Nanobody variants against a bacterial GIY-YIG domain-containing protein

Target sequence: MDIFTFGFQEVGEWSLDGQLKSGVRFHLKHLCDERVIYAYRVNDAVKYIGICDNTETTLKNRMERYQSRTGAGTNARIAGLIKECLEKGQKVKILAWKPETSPNFKGLQIDLVKGLENPLIHKIEPEWNIKK

Starting nanobody sequence: QVQLQESGGGLVQAGGSLRLSCAASGTTSGSYYDGWYRQAPGKQREWVAGISDSGRISYADFVKGRFTISRDNAKNTVFLQMNSLKPEDTAVYYCNREDRSGYSDDDPWGKGTQVTVSS

Here is the predicted structure of the unmutated complex.
């Protein structure tokens, strides 16, 4: 599946860093906004789909939680999987997509960031996401 | 809200076994994934194993083959059977339930259960 046709762009990557307790460090090519859909791509396969759906949460803040393994257990699990990939010599890229237009349905604005998460997970079936 | 409580830790000799339990109380709507994590002194928490509500199991590469995760749905309890324990398995072990929706800004980890493996 070519995720770039949906609108994702490469915005950064993860790398090993033995100076950090977690052993991994992210790099983002530029500041990323709130309200994005992001993905982790490993050796041309999309492994994870996530979102920044809160009004005050940026992609940088989300990446910081993976790097520090703080908050919910998901952060520690995904960070561990990222580290395992990097230790095998694989590249872990960070992709992001910010939908620019919110559709209107009968006067109600539709939140595309929240609305697209499940359809993307169902279509792509990323290995690291929780499946129903 | 769901409350999780770990038990079953203790002191054991290298090569020994322990069985950890994670009892859940409260309700979870939708799909979920229960995981075991551990944290040794001076290290970050690391994921060990997990089991989904549908029974799909996964393990971190470093513990595969020695530990077995399971669930008793009637008791709403997740287990971690730990065999062939090594001193490097010494850590506080935590369980945590992931749901499929957002992340929390808070750090919801409880006290966990101590596992100490002597040589």
């Amino acid at each position: 599946m070519d995720i770039f046709t949906f609108g994702f762009q490469e915005v950064g990557e993860w790398s090993l860093d033995g100076q950090l307790k977690s052993g991994v460090r992210f790099h983002l090519k530029h500041l990323c906004d709130e309200r994005v859909i992001y993905a982790y791509r490993v050796n041309d396969a999309v492994k994870y789909i996530g979102i920044c759906d809160n009004t005050e949460t940026t992609l940088k803040n989300r990446m910081e939680r993976y790097q520090s393994r703080t908050g919910a257990g998901t952060n520690a699990r995904i960070a561990g999987l990222i580290k395992e990939c990097l230790e095998k010599g694989q590249k872990v890229k960070i992709l992001a997509w910010k939908p620019e237009t919110s559709p209107n349905f009968k006067g109600l604005q539709i939140d595309l960031v929240k609305g697209l998460e499940n359809p993307l997970i169902h279509k792509i079936e990323p290995e690291w996401n929780i499946k129903k | 809200q769901v409350q999780l409580q770990e038990s079953g830790g203790g002191l054991v000799q290298a090569g020994g076994s322990l069985r950890l339990s994670c009892a859940a109380s409260g309700t979870t709507s939708g799909s979920y994934y229960d995981g075991w994590y551990r944290q040794a002194p001076g290290k970050q928490r690391e994921w060990v194993a997990g089991i989904s509500d549908s029974g799909r199991i996964s393990y971190a590469d470093f513990v595969k083959g020695r530990f077995t995760i399971s669930r008793d749905n009637a008791k709403n309890t997740v287990f971690l059977q730990m065999n062939s324990l090594k001193p490097e398995d010494t850590a506080v072990y935590y369980c945590n339930r992931e749901d499929r929706s957002g992340y929390s800004d808070d750090d919801p980890w409880g006290k966990g259960t101590q596992v100490t493996v002597s040589s």

All structures and binding outcomes here come from prediction, not measurement.

Variant 1. Y33->W/N96->E, in CDR1 and CDR3, underperforms the starting design in silico. Binder Y33 originally rests against target R77 and I130, while binder N96 grazes target G73. The larger ring or the new charge may fit poorly, but the variant cannot be placed reliably enough to tell.

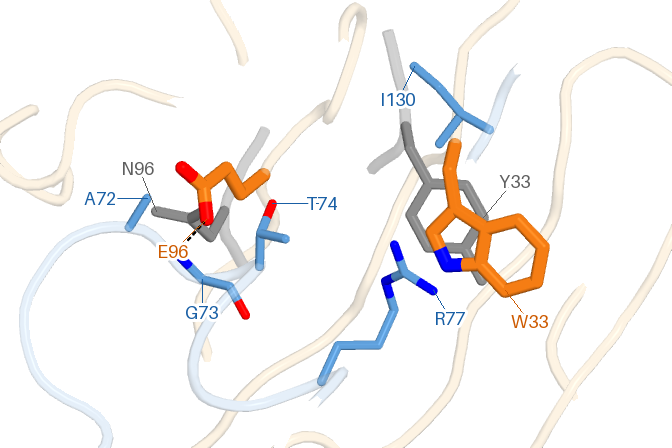
Y33->W/N96->E near target G73, R77 and I130, with old side chains gray, new ones orange and target residues blue. Here and below, any dashes link polar atoms that lie close in one sampled model; only those that persist from model to model count as bonds in the text.

Variant 2. D99->A/R100->K/P108->L, all in CDR3, is predicted to diminish binding. Of the three original residues, only R100 has a steady partner, target K132. Lysine keeps the charge without arginine's broad guanidinium group, but the new pose is uncertain and any of the changes could be responsible.

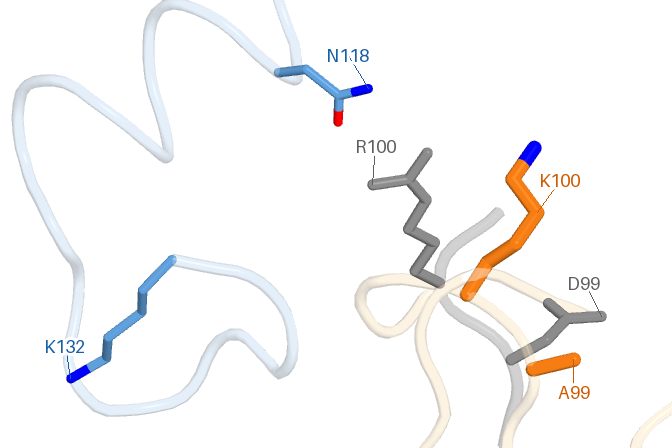
R100->K/D99->A with target N118 and K132.

Variant 3. Y33->H/N96->S/E98->D, spanning CDR1 and CDR3, is disfavored by the calculation. Beforehand, binder E98 hydrogen-bonds to target T74, lies against I130 and forms a salt bridge with R77. Aspartate may be too short to keep these contacts, though no dependable pose emerges and two other side chains also shrink.

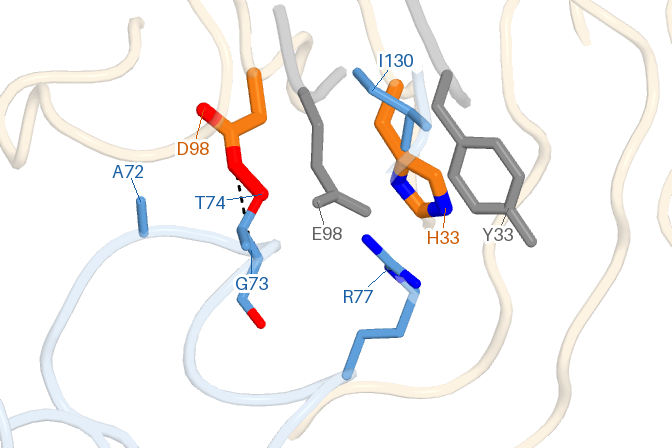
E98->D/Y33->H with target T74, R77 and I130.

Variant 4. With S104->I/D105->S in CDR3, predicted affinity decreases sharply. Binder S104, which skims target A72, becomes bulky and nonpolar, and binder D105 loses the charge that pairs with target R65. The resulting complex is too uncertain to show which matters more.

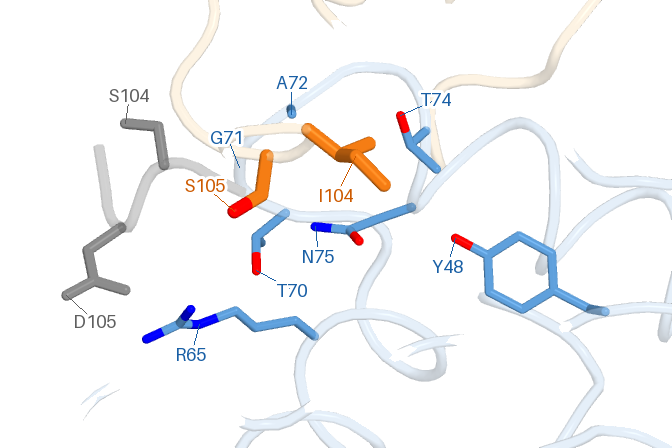
D105->S/S104->I laid onto the earlier pose, with target R65 and A72.

Variant 5. E98->F/P108->Y, in CDR3, underperforms heavily in silico. Binder P108 has no lasting contact to lose, whereas phenylalanine can replace neither of E98's polar links to target T74 and R77. Their loss is a plausible cause, although no reliable pose confirms it.

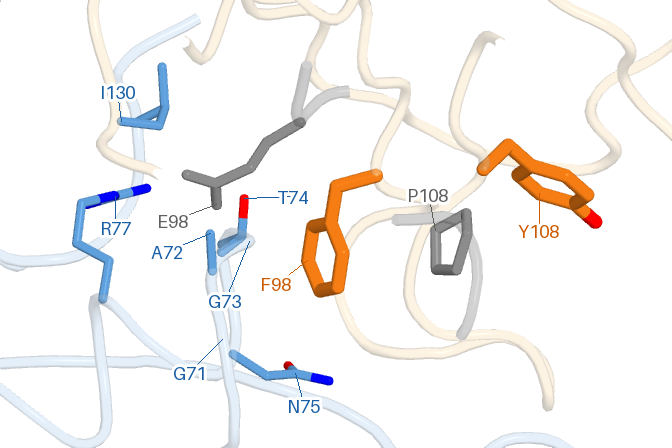
E98->F/P108->Y with target G73, T74 and R77.

Variant 6. Y103->E/D106->E, in CDR3, is predicted to boost binding greatly. Where binder Y103 leaned on target R62 and T74, glutamate forms salt bridges with target R62 and R65, despite the nearby negative charge of target D53. Binder E106 gains only a glancing contact with target A72, so charge pairing at 103 is the likelier explanation, though it is not tested alone. This variant replaces the start as the working design.

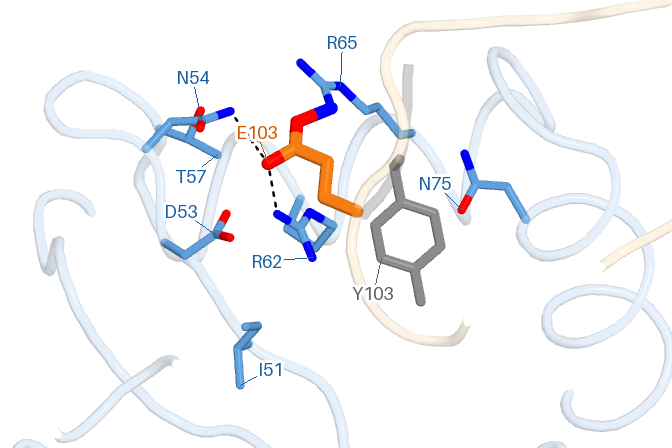
Y103->E with target D53, R62 and R65.

Variant 7. S104->R/D107->V, in CDR3, leaves predicted affinity essentially unchanged. Binder position 104 trades a faint contact with target A72 for salt bridges to D53 and E117, and position 107 loses its light touch on target G71. The new bridges bring no evident net benefit, and the working design stays as it is.

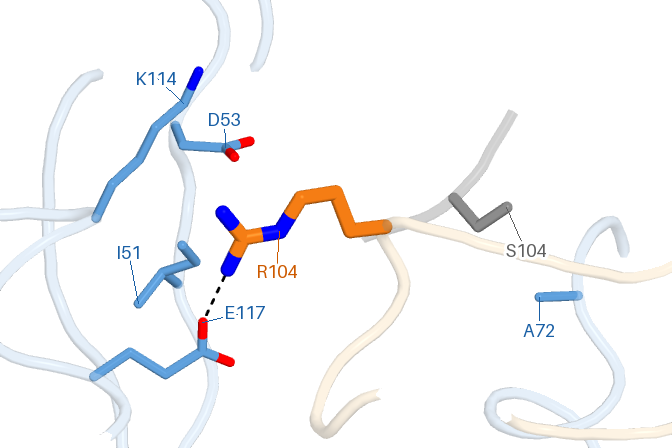
S104->R with target D53, A72 and E117.

Variant 8. D99->R/S104->R/D107->V, in CDR3, outperforms the working design in silico, and all three changes carry forward. Only D99->R separates it from variant 7, so that change makes the difference in this background. The effect may be indirect: binder R99 merely brushes target I130, replacing a backbone hydrogen bond to K132, and binder R104 and V107 make little or no contact. Meanwhile, binder E98 exchanges packing against target I130 for G73 and R77, binder R100 settles against target I121, and binder D105 loses its bridge to target R65.

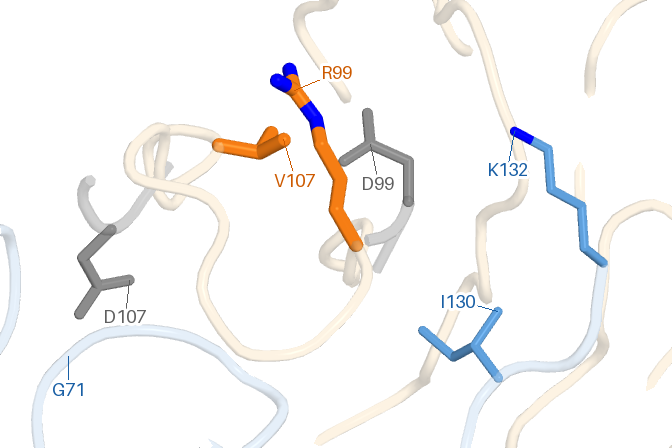
D99->R/D107->V with target G71, I130 and K132.

Variant 9. R100->L/G102->I, in CDR3, is strongly disfavored by the calculation. Leucine cannot reproduce the side-chain hydrogen bond from binder R100 to target N118, and isoleucine may crowd the loop where binder G102 passes target I51 and E117. Both explanations are tentative, since the variant finds no trustworthy pose.

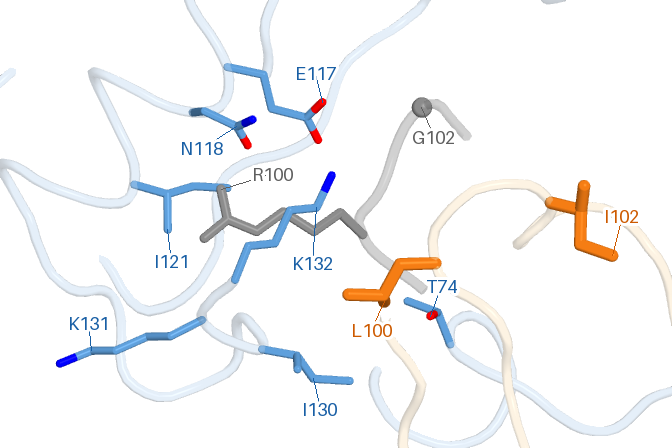
R100->L/G102->I with target E117, N118 and I121.

Variant 10. With S101->G/D105->Q in CDR3, predicted affinity increases, making this the working design. Direct contacts are slight: binder position 101 still grazes target E117, and the previously unengaged position 105 now skims target R65, G71 and A72. Elsewhere, binder E103 gains hydrogen bonds to target Y38 and Y48, and binder N96 gains one to the target G73 backbone, while binder E106 leaves target G71 and A72. A more flexible, less acidic loop may allow this rearrangement.

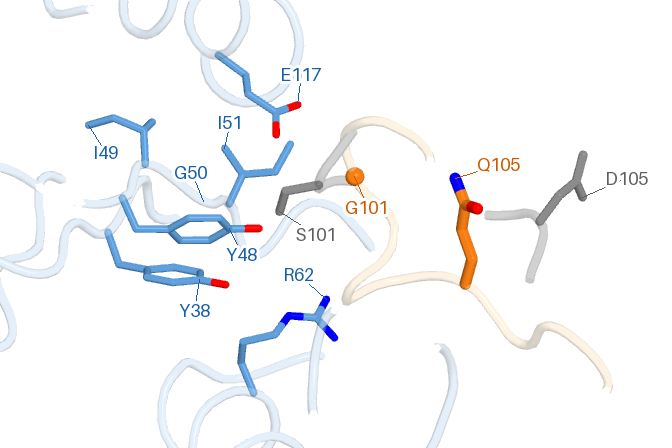
S101->G/D105->Q with target Y38, Y48 and E117.

Variant 11. Y32->I/E103->I, in CDR1 and CDR3, is predicted to diminish binding severely. Binder Y32 only just reaches target I130, but binder E103 nestles against target Y48, Y66 and T74 and hydrogen-bonds to Y38 and Y48. Isoleucine cannot accept those bonds, which probably contributes, though the variant's placement is unresolved.

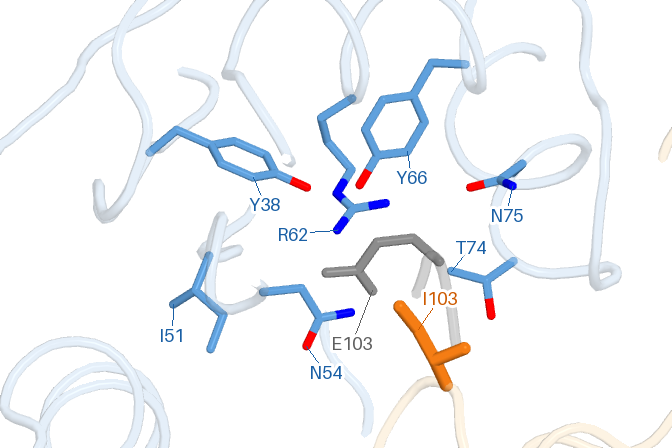
E103->I laid onto the earlier pose, with target Y38, Y66 and T74.

Variant 12. S31->L/E98->L/V107->S, in CDR1 and CDR3, underperforms by a wide margin in silico. Binder L98 still fits against target G73 and T74 but lacks the hydrogen bond to T74 and the salt bridge to R77. Binder position 31 loses its hydrogen bond to the target K131 backbone, and position 107 its contact with target A72. The pose also shifts, so the cost cannot be assigned to one change.

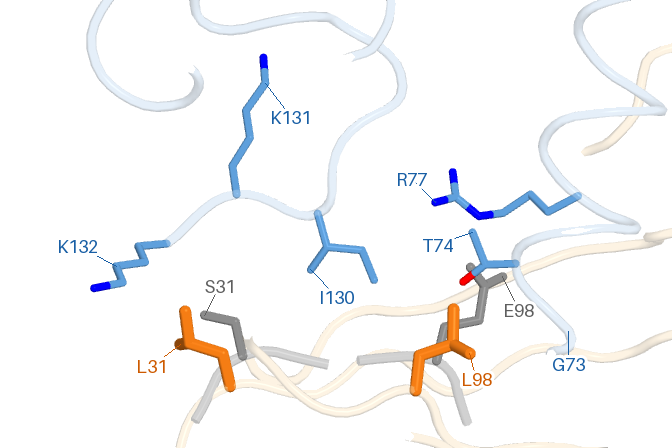
E98->L/S31->L with target T74, R77 and K131.

Variant 13. After R100->Q/R104->K in CDR3, predicted affinity decreases. Binder R100 contacts target I121 and hydrogen-bonds to N118 and the I130 backbone, whereas glutamine only rests on target K131. Binder R104, which in the working design lies against target I51 and R62 and bridges D53 and E117, becomes a lysine with no stable partner. Positive charge alone seems insufficient to hold those contacts.

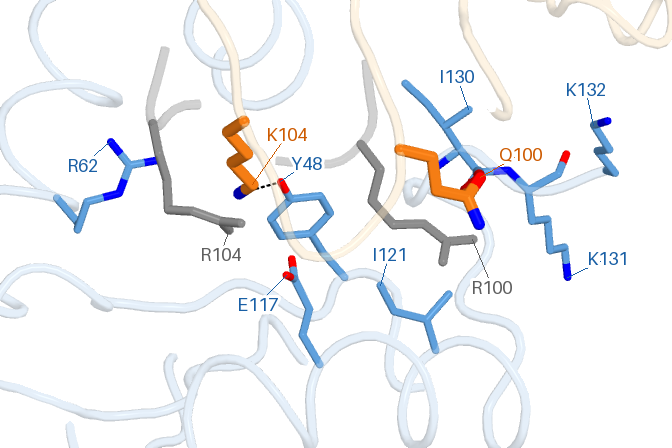
R100->Q/R104->K with target E117, I121 and K131.

Variant 14. E98->Y/R100->Y/R104->K, in CDR3, is heavily disfavored by the calculation. The original side chains reach target R77, N118 and the D53 and E117 pair, respectively. Disturbing all three polar anchors together may explain the result, but there is no credible new pose to inspect.

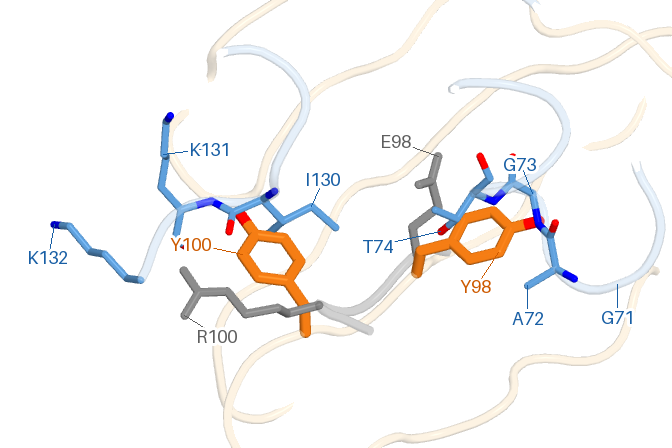
R100->Y/E98->Y laid onto the earlier pose, with target T74, I130 and K131.

Variant 15. R56->Y/G102->R/E106->Q, in CDR2 and CDR3, underperforms in silico. Binder Y56 gains packing against target K131, while binder R102 finds no steady partner. Neutral Q106 lies on target G71 and A72 instead of pairing with R65, and the hydrogen bonds from binder N96 and E103 disappear. The polar losses apparently outweigh the added packing.

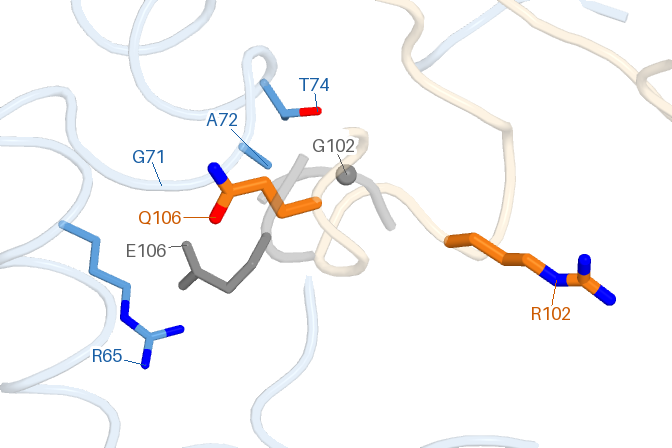
E106->Q/G102->R with target R65, G71 and A72.

Variant 16. E103->D/R104->G, in CDR3, is predicted to diminish binding. The shorter acid hydrogen-bonds to target N54 instead of Y38 and Y48, and sits near the like charge of target D53. Glycine gives up the salt bridges to target D53 and E117, and binder E106 loses its bridge to target R65. Side-chain reach may matter at both changed positions.

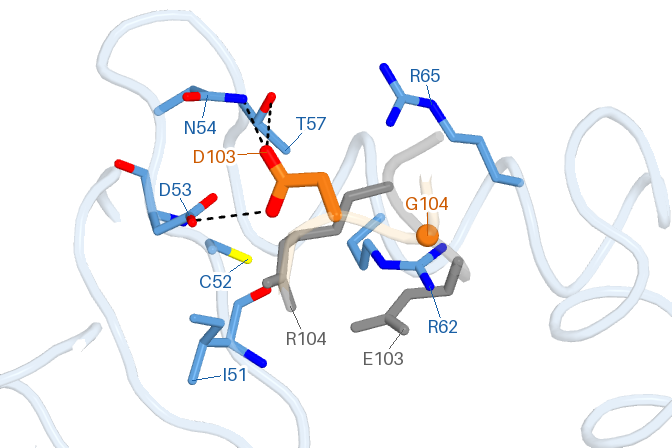
E103->D/R104->G with target D53, N54 and R62, the old binder laid onto the new pose.

The best design overall is variant 10, which carries D99->R/S101->G/Y103->E/S104->R/D105->Q/D106->E/D107->V. It far outperforms the start in silico, and its interface is modelled with confidence.

Final sequence: QVQLQESGGGLVQAGGSLRLSCAASGTTSGSYYDGWYRQAPGKQREWVAGISDSGRISYADFVKGRFTISRDNAKNTVFLQMNSLKPEDTAVYYCNRERRGGERQEVPWGKGTQVTVSS

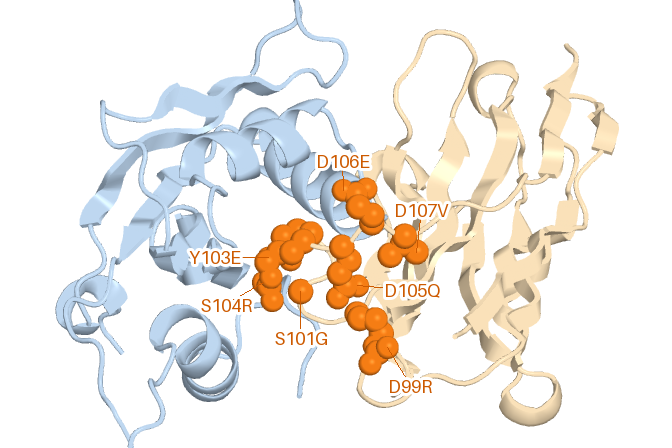
The whole final complex, with the target pale blue, the binder pale orange and side chains that differ from the start as orange spheres.

Against this target, the predictions favor long, charged CDR3 side chains. They prefer glutamate at binder position 98 for target T74 and R77, at 103 for target Y38 and Y48, and at 106 for target R65. Arginine suits binder position 100, facing target N118, I121 and I130, and position 104, facing target D53 and E117, although the latter bridges do not guarantee a gain. Binder R99 appears to help indirectly, as does the G101 and Q105 pair.

The modelled interface also rests on unchanged binder residues: S31 and N96 hydrogen-bond to the target backbone, and the aromatic Y33, Y37, W47 and W109 cover the region around target G73 and R77. Binder Q44 meets target S22 and R69, and binder D61 pairs with target K88, though no framework position is varied.

The predictions disfavor variants that shorten the acids at binder positions 98 and 103 or make them hydrophobic, replace R100 or R104, or add bulk at G102. Because these changes always come with others, each is a caution rather than an isolated effect.